Side-chain swaps in a minibinder against UPF0235 protein X474_01765

The target was the bacterial UPF0235 protein X474_01765.

Target sequence: MLELKPSADGVSFAVKVTPRASKDSLNGVVEGVLKIRLNAPPVDGAANKALVRFLAKTLNTSKSRVKIISGEKSRQKRIKVSGITPEEVKKGLGV

Starting binder sequence: SNEEEEEEEDADFAAVVIELVMAPEEDEEWTIKWVEKQLKDVREKNLYKMHARLKKLLAEVEKDKSEKGRRRANFARRIMAAIERELARKAAQQ

Folding the sequences together gives this model.
Amino acid sequence: MLELKPSADGVSFAVKVTPRASKDSLNGVVEGVLKIRLNAPPVDGAANKALVRFLAKTLNTSKSRVKIISGEKSRQKRIKVSGITPEEVKKGLGV
Amino acid sequence: SNEEEEEEEDADFAAVVIELVMAPEEDEEWTIKWVEKQLKDVREKNLYKMHARLKKLLAEVEKDKSEKGRRRANFARRIMAAIERELARKAAQQ
Repeated sequence: MLELKPSADGVSFAVKVTPRASKDSLNGVVEGVLKIRLNAPPVDGAANKALVRFLAKTLNTSKSRVKIISGEKSRQKRIKVSGITPEEVKKGLGV
Repeated sequence: SNEEEEEEEDADFAAVVIELVMAPEEDEEWTIKWVEKQLKDVREKNLYKMHARLKKLLAEVEKDKSEKGRRRANFARRIMAAIERELARKAAQQ
């Protein structure tokens, strides 16, 4: 079950990214962490942009509302999405 | 503005390409295909700039005669060739 941390202005959660995929996709939840495959090489700039773009599209929100708040140089990252409820996140991610 | 966003995206992509040369990946074929796909969205002026940056980088990495240096140089040459092909493609469409 995805671990969501709600706050006054949004929701945060942990993701683990796998680069070099043929397509951006959700790859389930393991130990409360959302696994994501990205069509990007394992370089922080490319992976992080692909991640933000993919999550914004998946949650039907703008890229400016999706931020990597920790783990920018790590495959395991913490994401904050502003202006969204935990229920909207669960629905958007299919979890 | 749209122009500022495109310029920033091209600069970000150029930085990614430089980083890929300096840290060669095991799957060079996948990476080259990915780069070729991204190059189609880069503005022509920035393709010339990237090519010039890579030419300077190649001259430096060629000084390293080790296997690592040869891998970096070969990868840089492959990316430069991809940029040259994209420039030729854009020229043929004018």

All structures and all effects of sequence changes described here were predicted by computer, not measured.

The first mutant carried the binder swaps D12E and E26Y and was a poorer predicted binder than the template, meaning the best design so far, here the starting one. In helix 1, D12 had rested against target K49 in a salt bridge, whereas E12 only grazed it. In the following loop, E26 had brushed target R20, and Y26 found no lasting partner. Either swap could have been responsible, and neither was kept.

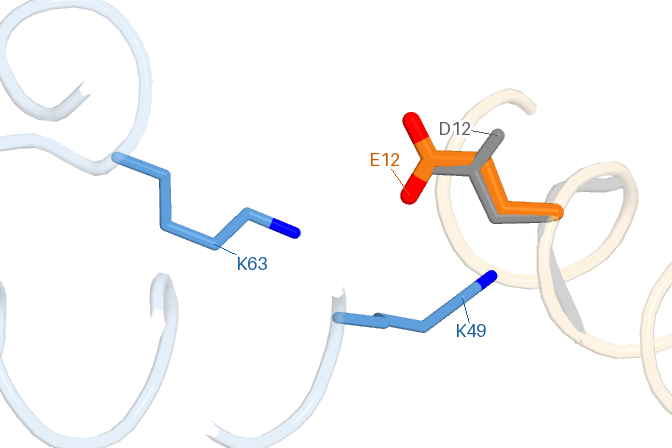
D12E near target K49 and K63, with the old binder laid onto the new pose, the old side chain gray, the new one orange and target residues blue. The close-ups each come from a single predicted structure, whose polar contacts are dashed; the description keeps to bonds found in a majority of the models.

V16A with E19F, both in helix 1, gave a large predicted loss. V16 had sat against target G45 and A46, and E19 against target V43, but the mutant could not be placed reliably on the target. Alanine may have left a gap over those small target residues, or phenylalanine may have been too bulky at 19.

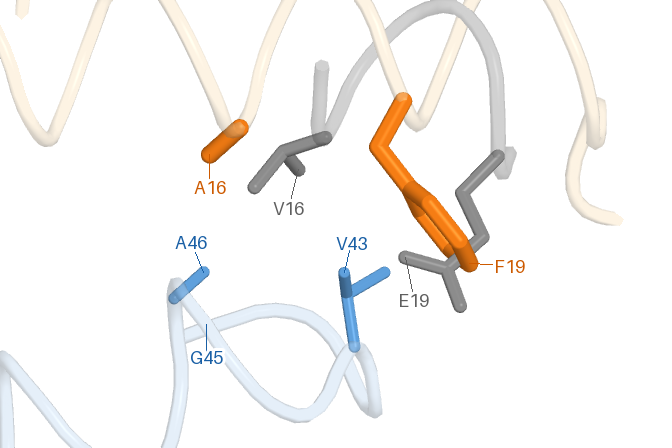
V16A and E19F beside target V43, G45 and A46.

E9D with E26L made a better predicted binder. E9 in helix 1 had hardly reached target K49, while D9 made a backbone hydrogen bond with it and a salt bridge with target K63. L26 traded a glancing contact with target R20 for packing on target P42 and V43, a nonpolar surface suited to leucine. Binder F13 also settled against target K49, and binder Q38 hydrogen-bonded to target R53. Both swaps plausibly helped, and this mutant became the template.

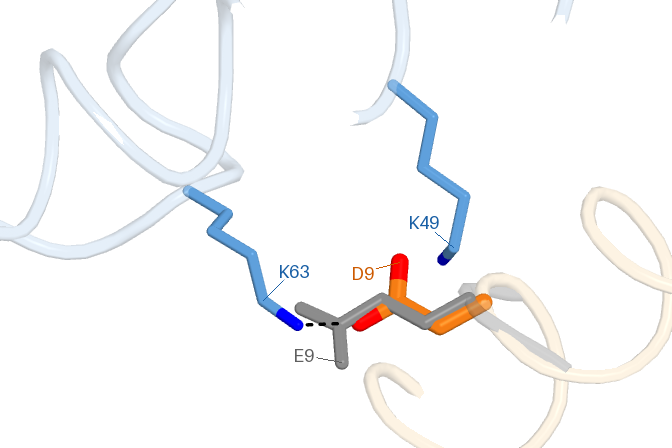
E9D near target K49 and K63, with the old binder overlaid on the new pose.

Pairing E5D with W30A led to a large predicted loss. E5 in helix 1 had only skimmed target S62, K63 and S64, but W30 in helix 2 had lain against target R20, A40 and P41. No trustworthy bound structure emerged. Removing the broad indole ring seemed the likelier cause, since a methyl group covers little of that surface.

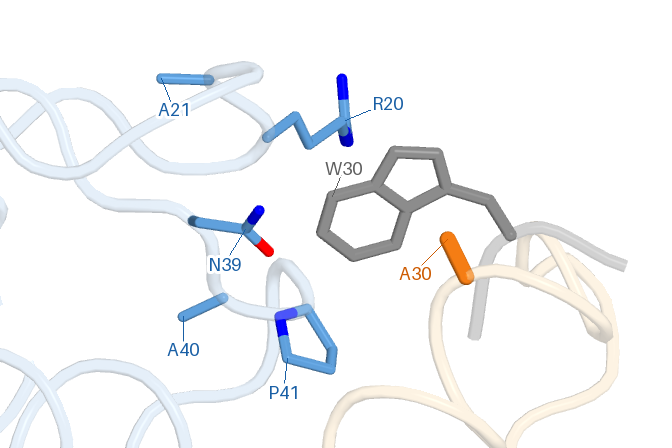
W30A with target R20, A21, N39, A40 and P41.

The V16A and A23S mutant was a much poorer predicted binder. A16 still met target A46 but no longer covered target G45, while loop position 23 just brushed target V43 before and after. The binder also lost the D9 hydrogen bond and F13 packing at target K49, and the Q38 bond to target R53. This second loss with V16A suggested that alanine was too small there.

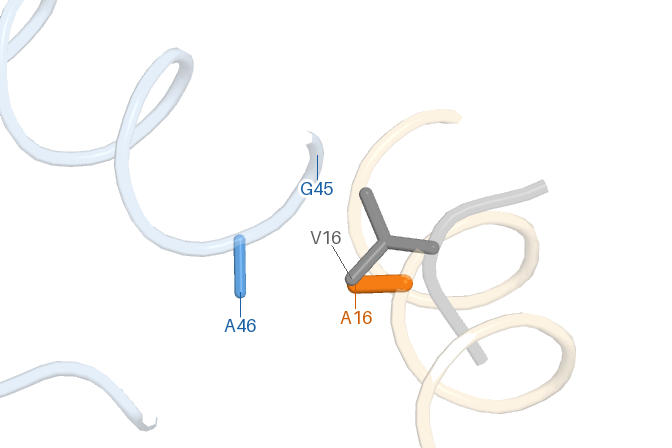
V16A next to target G45 and A46.

F13E and W30E together produced a predicted loss. In helix 1, E13 kept only a trace of the phenylalanine's contact with target K49. E30 formed a salt bridge with target R20 but gave up the tryptophan's packing on target R20, A40 and P41. Meanwhile binder D27 lost its own bridge to that arginine, and D9 its hydrogen bond with target K49. Exchanging one charge pair for another apparently did not repay the missing aromatic surface.

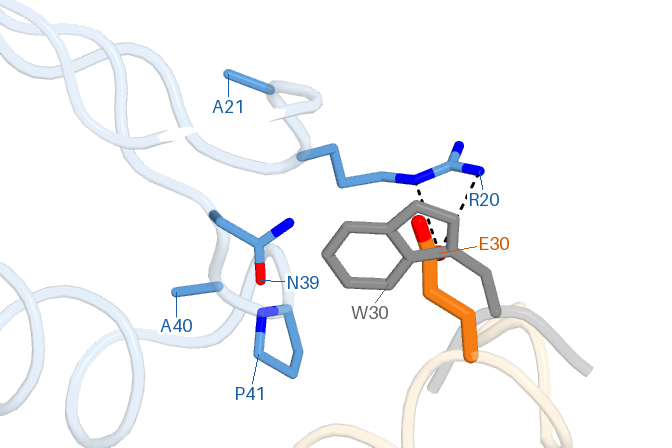
W30E among target R20, A21, N39, A40 and P41.

With V16E and L20F, the predicted loss was large. V16 had covered target G45 and A46, and L20, a turn further along helix 1, had lain on target P41 and V43. The mutant had no dependable placement. Burying a carboxylate against small uncharged residues is costly, and a rigid ring might not have fitted the leucine's space, so both swaps were suspect.

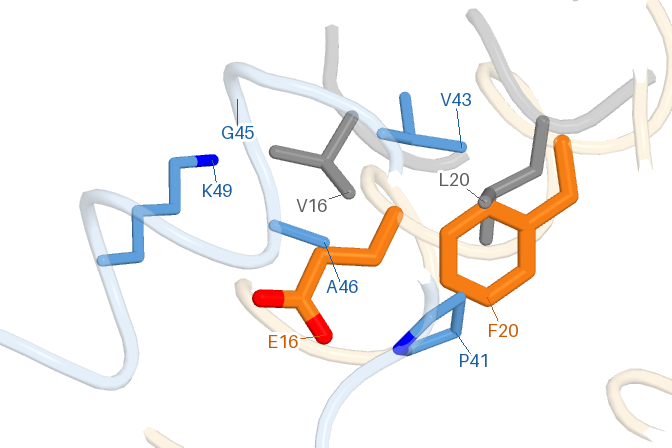
V16E and L20F with target P41, V43, G45, A46 and K49.

D9M plus E19V yielded a poorer predicted binder. M9 lost the hydrogen bond with target K49 and merely grazed target K63. V19 still packed on target V43 and removed a like-charge approach to target D44, but it could not hydrogen-bond to the backbone of target G45 as E19 had. The binder's F13 and Q38 contacts went too, and new packing by D12 on target K49 and D27 on target R20 evidently did not compensate.

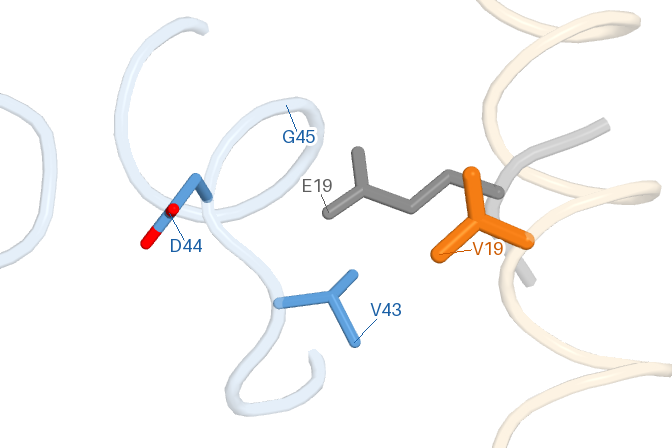
E19V beside target V43, D44 and G45.

Combining D9S with T31L brought a large predicted loss. S9 made no steady contact where aspartate had held target K49 and K63, while position 31 in helix 2 rested on target P41 with either side chain. Binder F13 came off target K49 and V16 off target G45, hinting that helix 1 had shifted, through the missing charge or the added bulk at 31.

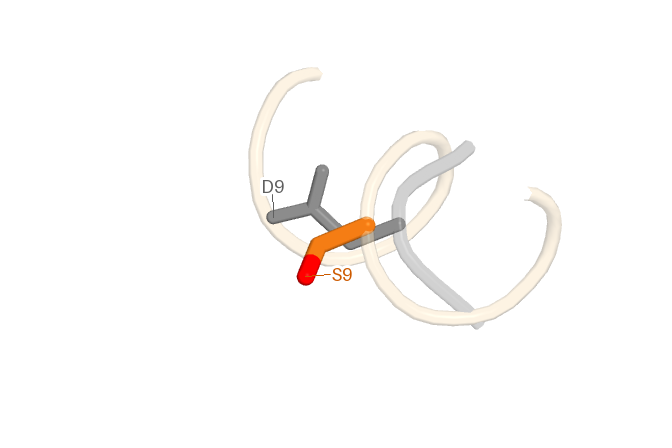
D9S with the old binder overlaid on the new pose and no target residue near enough to draw.

The mutant with E5F and E19Q was a poorer predicted binder. F5 lost the faint contact with target S62 to S64. Q19 kept the packing on target V43 and the backbone hydrogen bond to target G45 without repelling target D44, so its own contacts did not explain the result. Elsewhere, binder D12 replaced the D9 hydrogen bond and F13 packing at target K49, Q38 let go of target R53, and D27 leaned on target R20.

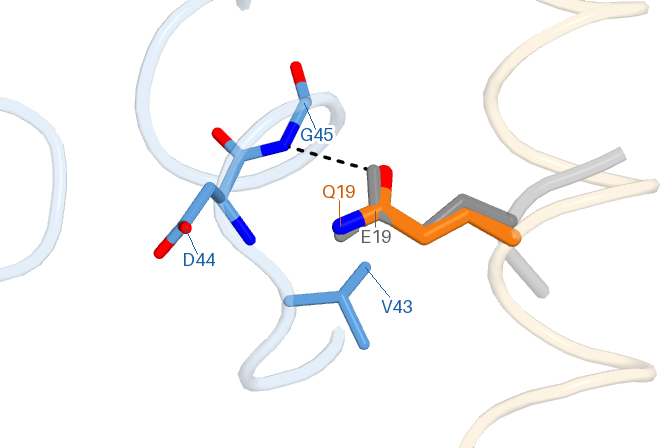
E19Q with target V43, D44 and G45.

D9L alongside L26V resulted in a large predicted loss. L9 had no lasting hold on target K49 or K63, and the shorter V26 left target P42 and scarcely reached target V43. Binder E19 did gain a hydrogen bond to the backbone of target D44, but losing both the acid at 9 and the nonpolar reach at 26 probably outweighed it.

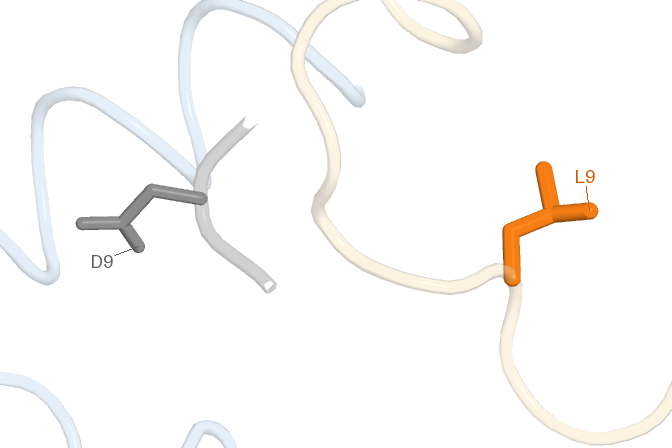
D9L with the old binder superposed on the new pose and no target residue within drawing range.

D12E alongside V16I resulted in a predicted gain. D12 had no steady contact in the template, whereas the longer E12 lay against target K49 and formed a salt bridge. I16 still covered target G45 and A46 and now reached that lysine too. Binder E19 added a hydrogen bond to the backbone of target D44 and D27 packed on target R20, although the D9 hydrogen bond and the F13 and Q38 contacts disappeared. Both swaps entered the template. D12E had earlier been part of a loss, so its value may have depended on its neighbors, or E26Y may have masked it.

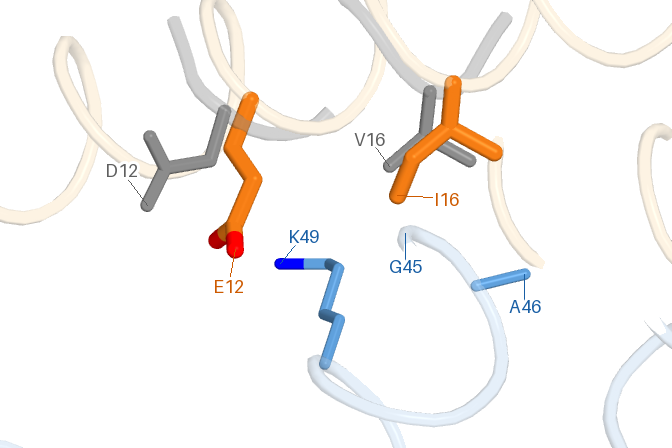
V16I and D12E beside target G45, A46 and K49.

I16F with K37V made a far poorer predicted binder. I16 had fitted against target G45, A46 and K49, while K37 in helix 2 had only brushed target N39. The mutant's position on the target was uncertain. An aromatic ring was plausibly too large so close to the target helix, though K37V could have contributed.

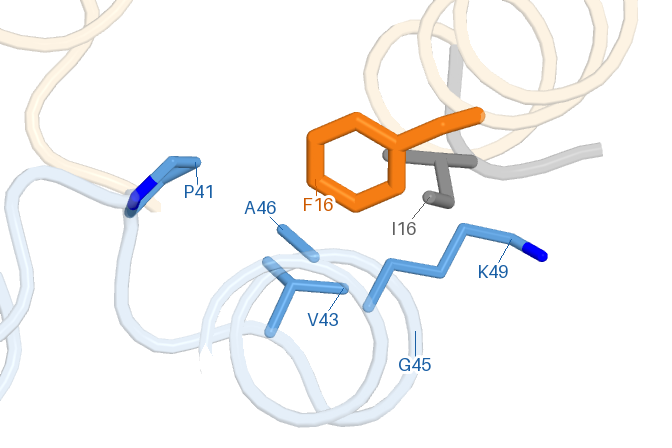
I16F with target P41, V43, G45, A46 and K49.

L20F with K37V also gave a large predicted loss. No convincing complex was modelled once the leucine on target P41 and V43 and the lysine near target N39 were replaced. Both mutants containing L20F had ended this way, which pointed to crowding, but so had both containing K37V, so the cause stayed open.

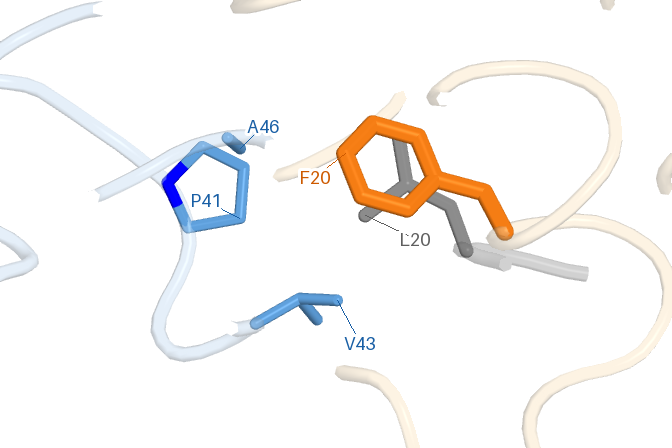
L20F near target P41, V43 and A46.

Swapping in E12D and A76V caused a predicted loss. The shorter D12 gave up the packing and salt bridge on target K49, and position 76 in helix 4 had no steady target contact either way. Glutamate's extra reach seemed to matter in this template, although valine might also have disturbed the binder's own fold.

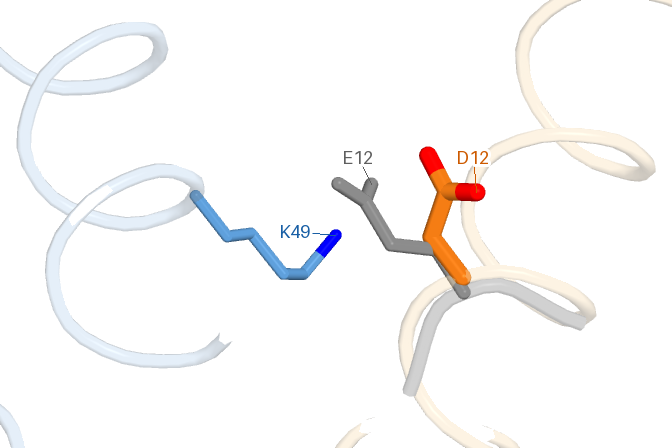
E12D next to target K49.

The L20I and L87I mutant was a better predicted binder and became the template. I20 rested on target P41 and V43 just as leucine had, and position 87 in helix 4 had no lasting contact before or after. The contacts did not explain the gain. Isoleucine's different branching may have fitted more snugly, but neither swap was tested alone.

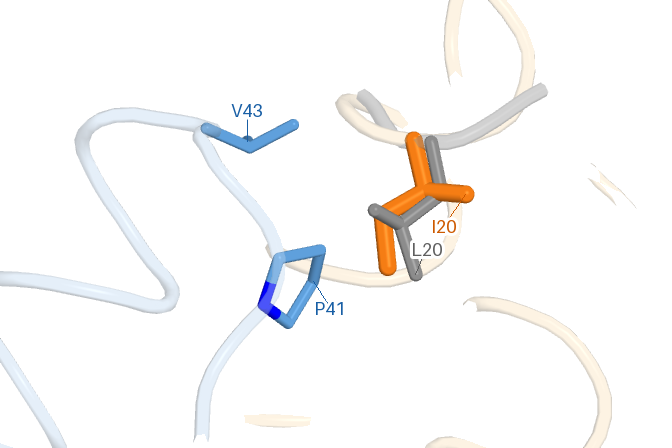
L20I beside target P41 and V43.

For E12T with E19R, the predicted loss was large. T12 no longer engaged target K49. R19 packed on target V43 and D44 and kept the hydrogen bond to the latter's backbone, but lost the one to target G45. Binder I20 and T31 both came off target P41. A positive charge near target D44 looked attractive on paper, yet the long arginine may have displaced its neighbors, on top of the lost salt bridge at 12.

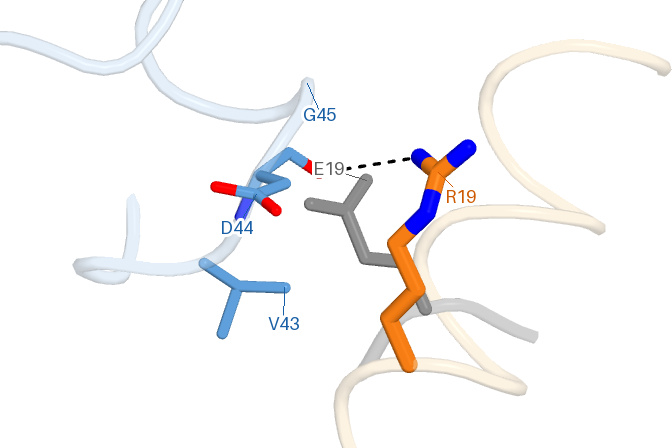
E19R with target V43, D44 and G45.

E19Y with L26V was a much poorer predicted binder. Y19 lay on target V43 and D44 and hydrogen-bonded to the aspartate, in place of the glutamate's bonds to the backbone of target D44 and G45. V26 lost its hold on target P42 and V43, and binder D9 and E12 both lost their salt bridges with target K49. As before, valine looked too short at 26, though the tyrosine could have shared the blame.

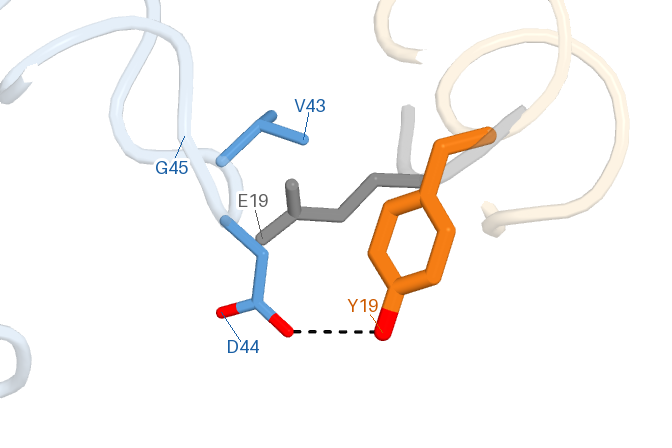
E19Y near target V43, D44 and G45.

The best design overall was the template carrying E9D, D12E, V16I, L20I, E26L and L87I. It was a far better predicted binder than the start, with a confidently modelled interface.

Final binder sequence: SNEEEEEEDDAEFAAIVIEIVMAPELDEEWTIKWVEKQLKDVREKNLYKMHARLKKLLAEVEKDKSEKGRRRANFARRIMAAIEREIARKAAQQ

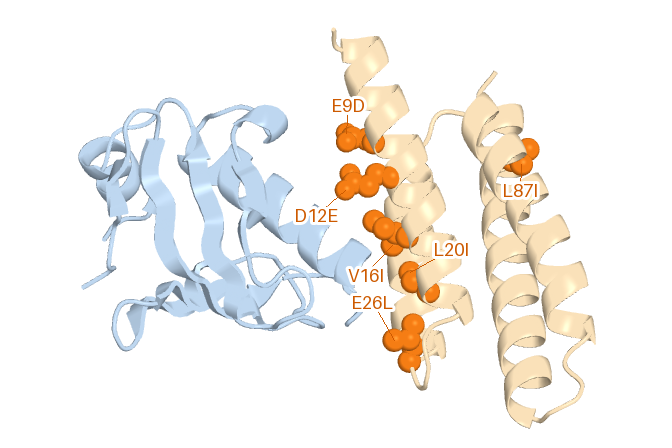
The whole final complex, with the target pale blue, the binder pale orange and side chains that differ from the start as orange spheres.

The predictions favored a binder that covered the target from N39 to A46 with closely fitting nonpolar side chains. That meant isoleucine at 16 over target G45, A46 and K49, isoleucine at 20 on target P41 and V43, and leucine at 26 on target P42 and V43. From helix 2, W30 spread across target R20, A40 and P41, with T31 also on the proline. Binder W34, which was never varied, lay on target N39, A40, P41 and A46 and hydrogen-bonded to the asparagine's backbone.

Around that core, the predictions favored acids on the binder: D9 for target K49 and K63, E12 for target K49, and D27 for target R20. They also favored E19, hydrogen-bonded to the backbone of target D44 and G45 despite the nearby like charge. They went against mutants with uncharged residues at 9, alanine or glutamate at 16, phenylalanine at 16 or 20, valine at 26, or any tested replacement of E19 or W30. Because the swaps always came in pairs, each of these single-position preferences remained an inference.